The site on Immunity protein 22, from an unclassified Neisseria, poses a mixed chemical problem. Carboxylates, which are costly to bury without a partner, lie beside aromatic and aliphatic side chains, which tend to gain from being covered. A binder has to accommodate both on one surface.

Target sequence: MNEEYRYADRFNTVHLWLGMFVGTQEEYERYFGQDDLNEGEICPFCRDIGLNAEYDEDYIGIIPLSARTVPLDELLSEAAVDADALDAVRQKCRALGLCEGNAVLWYSDPELNIDAGKSYNGLHYIGEFPGD

Starting binder, a 93-residue minibinder: SEALEAFNEALDELDDRDFLVKEQVLRAIHKRMPRTLSEVAGYSEDQIDRALREVKERLKGVKSFPKSREELEEAFRETVAVYREFFRELMAQ

A model of the two together, with the target as the first chain:
């Protein structure tokens, strides 16, 4: 499954998370931190999404937490989701009861199957969408 | 060359105020570099993929998650410089 994806084509889709993180920016960042791991360890984000190795930092967008809760469309303006897919994102968010938050991130890995029923550092997994 | 000018113009249009993580810069450039190589320089998909993989290796060491304005500007300049030098070398072949 591996290197069959061309480098540029991997950007064609994104997995999207968003919602409300209660805590400091430093606490939020620790979830994704890969710099201080012992050999063989993986960060909590990797564990939660089912990776058994480090995620590739070239394919993740982690927007700094907003200082306050903002409307959904403000979070989505930062996300690398194709404009034509935003209505599908909004529909998923309505179904989850998400109309606002402070956190948005995306990761491009078309080989991953993300458990939609699981919480990710307090955030909701929205789905996999065409990337910008 | 025409390809070099087109790609340098694309790089010059980037704005570090929109850059918060390396992925954003890489995503922005990956839309232009492959298109320029294909449409202007006549590269095949395999040639483009090899070129992009090589530049990815050169970007190891550029900070992925800048923590200050200074780090953000440094990471942005380093990233763009890597792409600019790589493309210049590629077109010189």
């Amino acid at each position: 499954m591996n290197e069959e994806y061309r480098y540029a084509d991997r950007f064609n889709t994104v997995h999207l998370w968003l919602g409300m993180f209660v805590g400091t920016q430093e606490e939020y960042e620790r979830y994704f931190g890969q710099d201080d791991l012992n050999e063989g360890e993986i960060c909590p984000f990797c564990r939660d999404i089912g990776l058994n190795a480090e995620y590739d930092e070239d394919y993740i967008g982690i927007i700094p937490l907003s200082a306050r809760t903002v409307p959904l469309d403000e979070l989505l303006s930062e996300a690398a989701v194709d404009a034509d897919a935003l209505d599908a994102v909004r529909q998923k968010c309505r179904a989850l009861g998400l109309c606002e938050g402070n956190a948005v991130l995306w990761y491009s890995d078309p080989e991953l199957n993300i458990d939609a029923g699981k919480s990710y550092n307090g955030l909701h997994y929205i789905g996999e969408f065409p990337g910008d | 060359s025409e390809a070099l000018e087109a790609f340098n113009e694309a790089l010059d249009e980037l704005d570090d105020r929109d850059f918060l993580v390396k992925e954003q810069v890489l995503r922005a450039i990956h839309k232009r570099m492959p298109r320029t190589l294909s449409e202007v320089a006549g590269y095949s998909e395999d040639q483009i993929d090899r070129a992009l993989r090589e530049v990815k290796e050169r970007l190891k060491g550029v900070k992925s998650f800048p923590k200050s304005r200074e780090e953000l500007e440094e990471a942005f300049r380093e990233t763009v410089a890597v792409y600019r030098e790589f493309f210049r070398e590629l077109m010189a072949q």

The binder meets the target with its second and third helices and nearby loops. Each trial mutates the running best, initially the starting design, and is compared with it. None of these binders has been made or tested, and every structure and binding effect is a computed prediction.

## Trial 1: positions 26 and 64

With L26R and S64Y, is binding to the target tightened or loosened?

Prediction: Loosened, by the look of it. In helix 2, leucine rests against target D58; arginine forms a salt bridge with it, hydrogen-bonds to Y7 and touches F11. In the loop, however, tyrosine gives up serine's hydrogen bond to target E57, and binder F65 and K67 lose contacts. Those losses may outweigh arginine's gains.

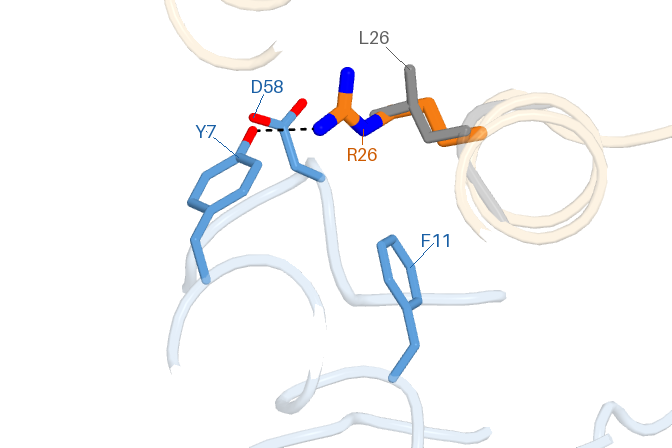
L26R beside target Y7, F11 and D58, with the old side chain gray, the new one orange and target residues blue. The close-ups each come from a single predicted structure, whose polar contacts are dashed; the text counts only contacts that most of the models share.

## Trial 2: position 26

Is L26N affinity-enhancing, affinity-reducing or affinity-neutral?

Prediction: Affinity-reducing. Asparagine touches target F11 and hydrogen-bonds to the D58 backbone, but leucine's packing against D58 goes, as does binder E45's salt bridge to target R6. A buried amide may not repay the cost of shedding its water.

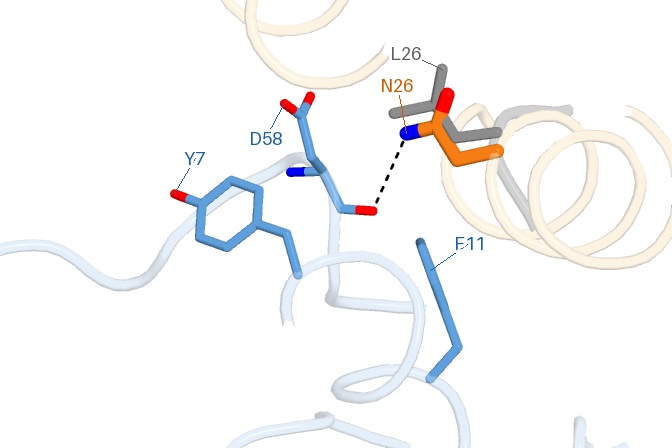
L26N with target Y7, F11 and D58.

## Trial 3: positions 49 and 64

Do D49Q and S64F leave binding increased, decreased or unchanged?

Prediction: Decreased. In helix 3, aspartate lies against target R6 and hydrogen-bonds to the Y7 backbone; glutamine only rests on Y5. Phenylalanine loses serine's bond to target E57 and finds no lasting partner. The binder repositions, and either lost bond could be responsible.

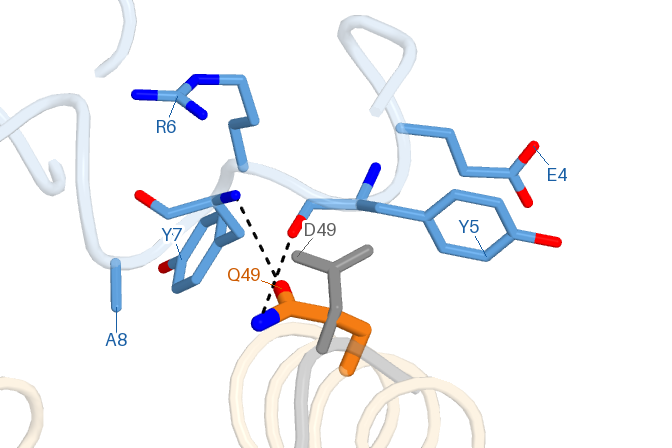
D49Q near target Y5, R6 and Y7.

## Trial 4: positions 45 and 56

Do E45Y and K56P tighten or loosen binding?

Prediction: Greatly loosened, it appears. The complex can no longer be modelled reliably. Both mutations remove helix 3 salt bridges, from binder E45 to target R6 and from binder K56 to target D56 and D58. Proline may also distort the helix.

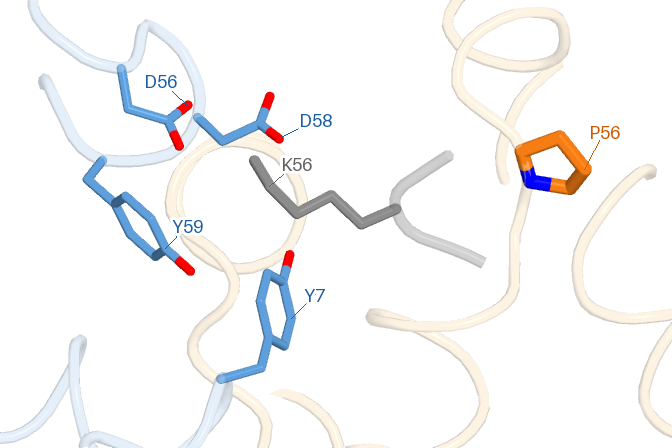
K56P, laid onto the earlier design's pose, with target Y7, D56, D58 and Y59.

## Trial 5: position 52

Which category fits L52A: affinity-enhancing, affinity-reducing or affinity-neutral?

Prediction: Affinity-reducing. Alanine still touches target Y7 from helix 3, as leucine does, but a methyl group presumably covers less of the ring. Binder L20, E23 and F65 also lose contacts.

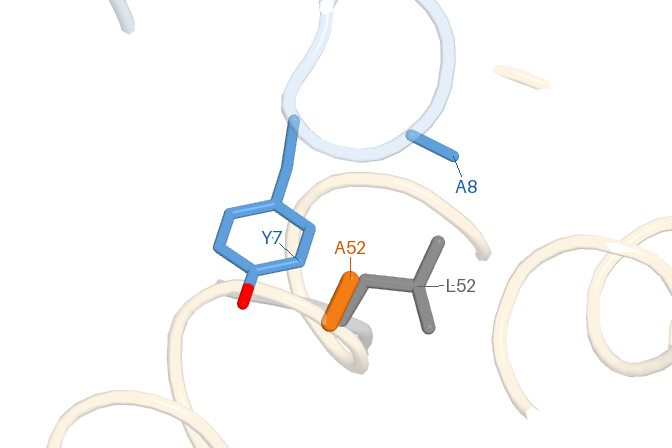
L52A with target Y7 and A8.

## Trial 6: positions 22 and 52

With K22R and L52F, is binding increased, decreased or unchanged?

Prediction: Increased. In helix 2, arginine keeps lysine's salt bridge to target D58. Phenylalanine keeps leucine's contact with target Y7 and extends to A8, while binder L26 now reaches target F11. Fuller hydrophobic coverage is a plausible reason, though neither mutation is isolated. Both carry forward in the new running best.

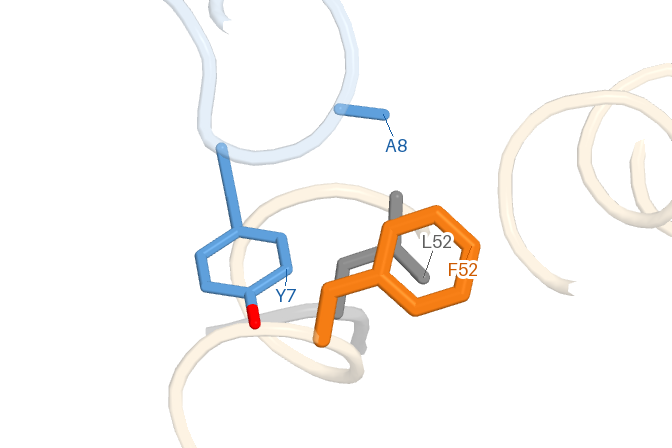
L52F with target Y7 and A8.

## Trial 7: positions 22 and 65

With R22K and F65K, does binding tighten or loosen?

Prediction: It seems to loosen sharply. The restored lysine at 22 only grazes target D58. In the loop, phenylalanine lies against target E57, I60 and I62; lysine pairs with E57, hydrogen-bonds to Y55 and keeps I62, but leaves I60. Polar bonds may be poor compensation for a ring covering isoleucines, although the reversion could contribute.

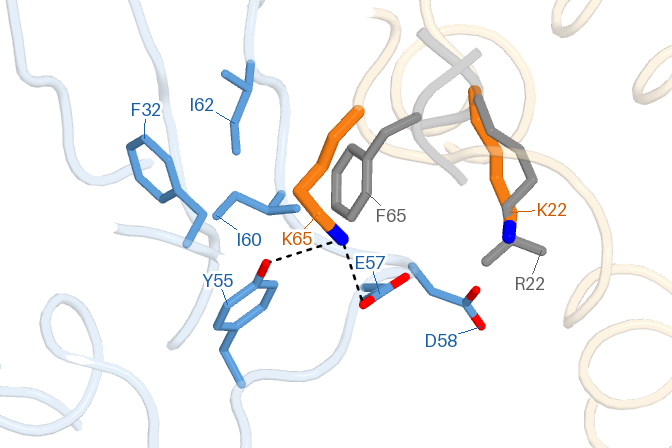
F65K and R22K with target Y55, E57, D58, I60 and I62.

## Trial 8: positions 31 and 49

Are K31E and D49S together affinity-enhancing, affinity-reducing or affinity-neutral?

Prediction: Strongly affinity-reducing. No dependable binding geometry emerges. Glutamate replaces the helix 2 lysine paired with target D132, which would set like charges together. Serine may be too short to reproduce aspartate's contacts with target R6 and Y7.

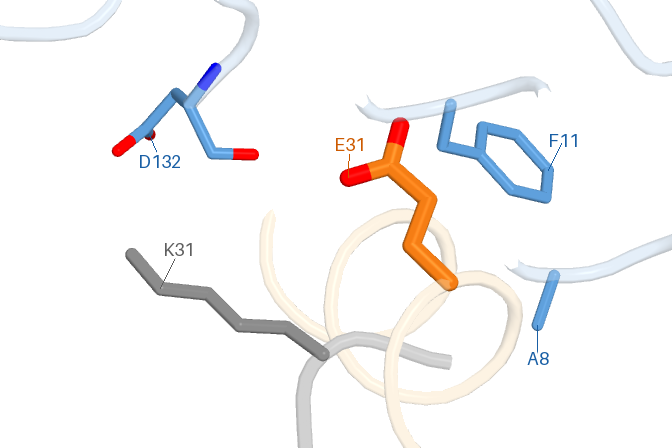
K31E, laid onto the earlier design's pose, with target A8, F11 and D132.

## Trial 9: position 43

Does Y43F leave binding increased, decreased or unchanged?

Prediction: Decreased. Neither ring at this loop position stays in contact with the target, and binder V21 even gains a contact with target I63. The contacts do not explain the result.

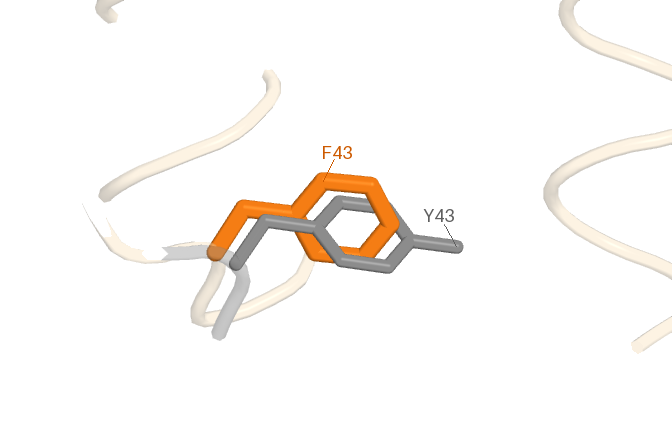
Y43F, with no target residue close enough to be drawn.

## Trial 10: positions 24 and 56

With Q24W and K56R, is binding tightened or loosened?

Prediction: Loosened, apparently. In helix 2, glutamine rests on target W106; tryptophan instead lies along E78 to A80 and hydrogen-bonds to D132. Arginine preserves lysine's salt bridges to target D56 and D58. The binder moves, and its R27 loses a bond to the target D132 backbone, so the new contacts may come at the expense of existing ones.

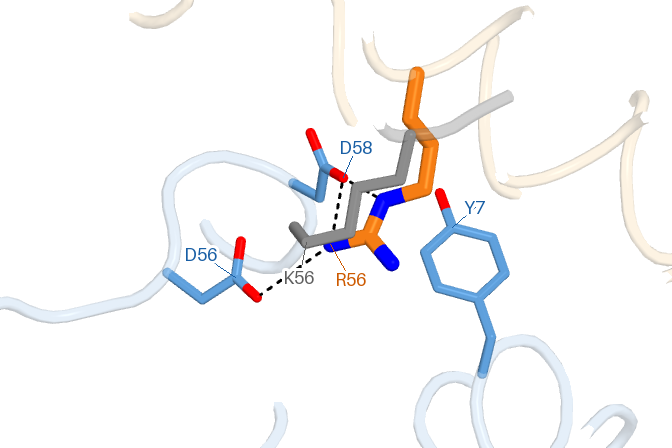
K56R with target Y7, D56 and D58.

## Trial 11: positions 26 and 52

How do L26F and F52V rate: affinity-enhancing, affinity-reducing or affinity-neutral?

Prediction: Affinity-reducing. Phenylalanine at 26 adds target Y59 to leucine's F11 and D58 contacts, while valine at 52 keeps target Y7 but loses A8. The binder settles differently, with its E23 leaving target F11. Extra bulk at 26 seems not to compensate for less at 52.

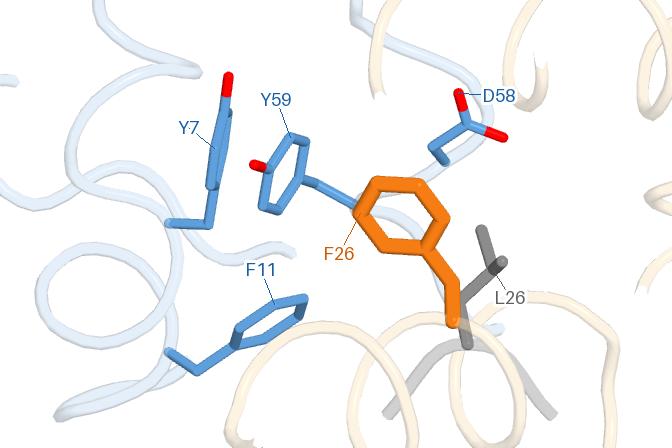
L26F with target Y7, F11, D58 and Y59.

## Trial 12: positions 45 and 64

Is binding increased, decreased or unchanged by E45S and S64E?

Prediction: Greatly decreased. Serine at 45 scarcely reaches target R6, forfeiting the salt bridge. Glutamate at 64 swaps a hydrogen bond to target E57 for a close, probably repulsive, pairing of acids. Neighboring binder F65 comes away from target E57 and I60.

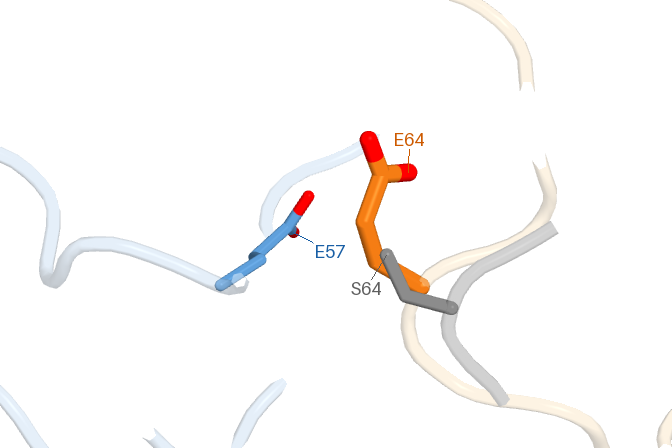
S64E with target E57.

## Trial 13: positions 24 and 31

Do Q24W and K31R tighten or loosen binding?

Prediction: Much loosened, by the look of it. Tryptophan leaves target W106 and touches only A80. Arginine retains the positive charge but merely brushes target D132, losing lysine's salt bridge. The binder is displaced, and its F65 and K67 lose contacts. Keeping a charge evidently does not guarantee keeping its partner.

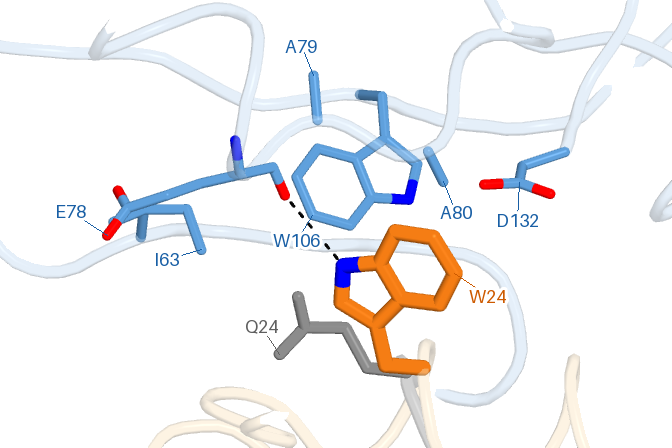
Q24W with target E78, A80, W106 and D132.

## Trial 14: positions 52 and 65

Is the pair F52R and F65K affinity-enhancing, affinity-reducing or affinity-neutral?

Prediction: Strongly affinity-reducing. Arginine keeps target Y7, loses A8 and forms salt bridges with D56 and D58. Lysine makes only glancing contact with target E29 and I62, and the binder reorients. The new ion pairs probably cannot replace the packing of the aromatic rings.

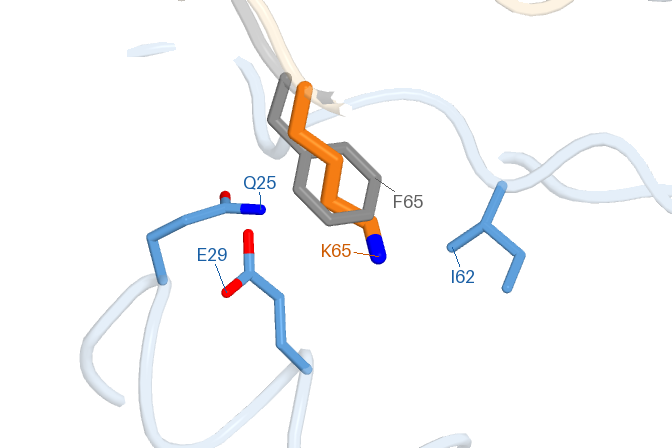
F65K, with the old binder laid onto the new pose, near target Q25, E29 and I62.

## Trial 15: position 67

With K67N, is binding increased, decreased or unchanged?

Prediction: Decreased. The loop lysine forms a salt bridge with target E29, whereas the shorter, neutral asparagine only skims Q25 and E29. Binder F65 also slips off target E57 and I60, suggesting that the bridge helps position the loop.

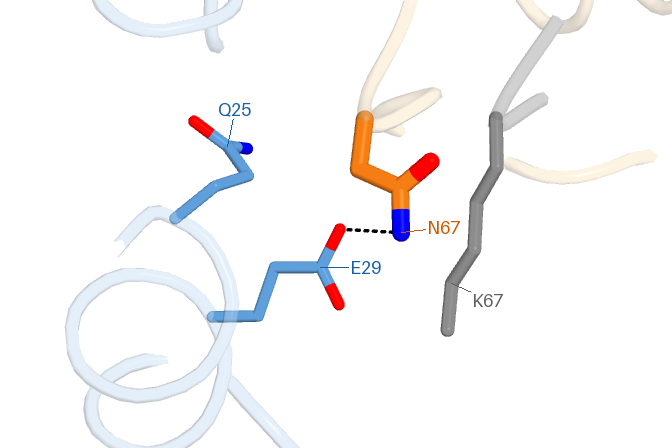
K67N with target Q25 and E29.

## Trial 16: position 23

Does E23W tighten or loosen binding?

Prediction: It appears to loosen it greatly. In helix 2, glutamate nestles among target F11, Y59, I60 and W106, hydrogen-bonding to W106. Tryptophan additionally reaches V14, A80 and G131, and bonds to S108 instead. But the binder moves, and its R27 loses target A80 and the F11 backbone. The indole is probably too large for the original arrangement.

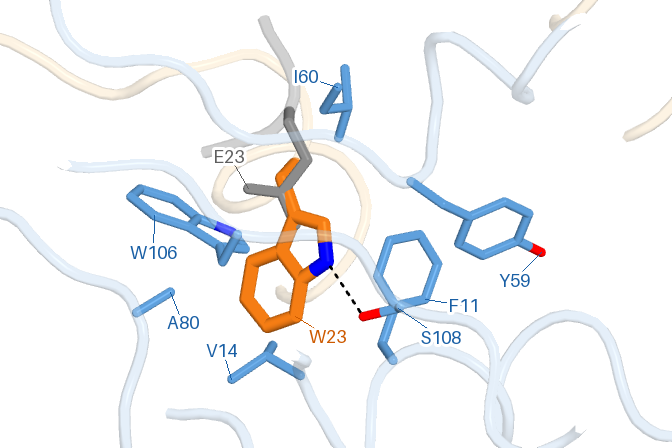
E23W among target F11, Y59, I60, W106 and S108.

## Trial 17: positions 31 and 49

Are K31Y and D49Y affinity-enhancing, affinity-reducing or affinity-neutral as a pair?

Prediction: Strongly affinity-reducing. The binder's placement becomes too uncertain to read contacts from. Tyrosine cannot replace lysine's salt bridge to target D132, and at 49 it may crowd target R6 and Y7. Their separate effects are unknown.

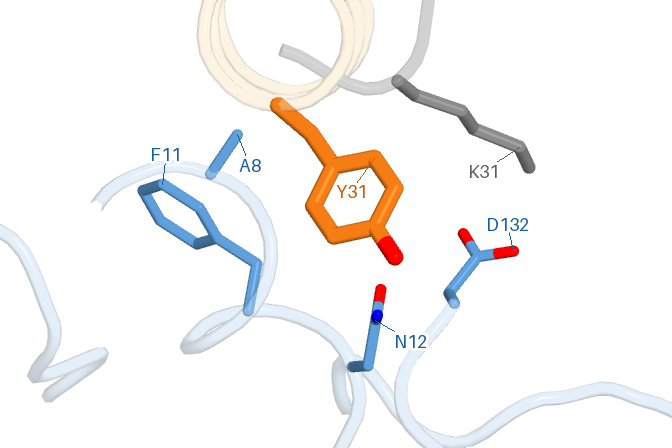
K31Y, laid onto the earlier design's pose, with target F11, N12 and D132.

## Trial 18: position 34

Is binding increased, decreased or unchanged by P34L?

Prediction: Increased. Proline, in helix 2, has no lasting contact with the target, and leucine only brushes target A8. Elsewhere, binder L20 gains target E78 and binder V21 gains I63 and W106, although L26, H30 and R53 lose contacts. The benefit may be indirect, with a more regular helix seating the binder differently. P34L joins the running best.

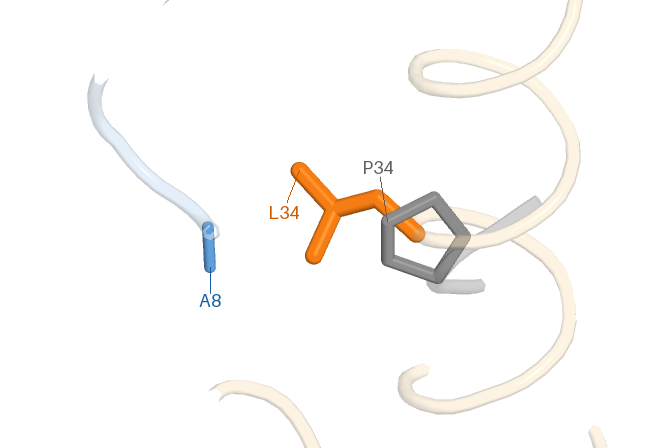
P34L with target A8.

## Trial 19: position 27

With R27L, is binding tightened or loosened?

Prediction: Loosened, it seems. From helix 2, arginine hydrogen-bonds to the backbone of target F11 and D132 and lies against F11 and A80. Leucine keeps only the F11 packing, and binder Q24 leaves target W106. This position probably needs both reach and hydrogen-bond donors.

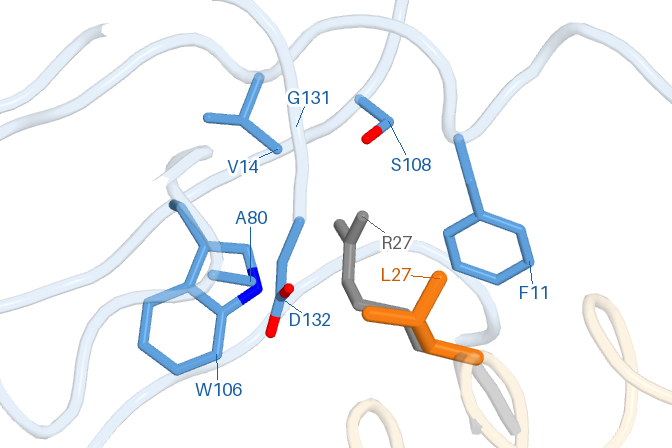
R27L with target F11, A80, W106 and D132.

## What the target wants

The overall best design carries K22R, P34L and L52F. It is predicted to bind far better than the start, with a confidently modelled interface.

Final sequence: SEALEAFNEALDELDDRDFLVREQVLRAIHKRMLRTLSEVAGYSEDQIDRAFREVKERLKGVKSFPKSREELEEAFRETVAVYREFFRELMAQ

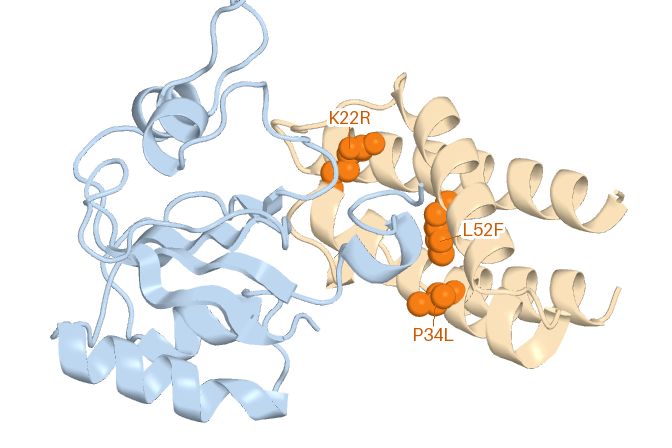
The final complex, with the target pale blue, the binder pale orange and side chains that differ from the start as orange spheres.

The predictions favor a close-fitting polar core on helix 2: binder E23 bonded to target W106, and binder R27 bonded to the backbone of target F11 and D132. Tryptophan at 23 and leucine at 27 each fare worse on their own.

Hydrophobic coverage is favored at binder 52, with phenylalanine over target Y7 and A8, and at binder 65, with phenylalanine over target I60 and I62. Leucine remains the preferred residue at 26, and it improves on proline at 34 despite little direct contact.

Around these, the favored designs answer the target's acids with binder R22 at D58, K31 at D132, K56 at D56 and D58, and small, hydrogen-bonding S64 at E57. Lysine also outperforms asparagine at 67, although its bridge to target E29 is not evident in the final model. Binder E45, D46 and D49 engage target R6 and the adjoining backbone. Much of this evidence comes from paired mutations, so individual contributions are less certain.

The predictions argue against acids facing target E57 or D132, proline at 56, large rings at 23, 24 or 64, and small or charged replacements for the rings at 52 and 65. Extra contacts appear to be of little use when they cost the binder those it already makes.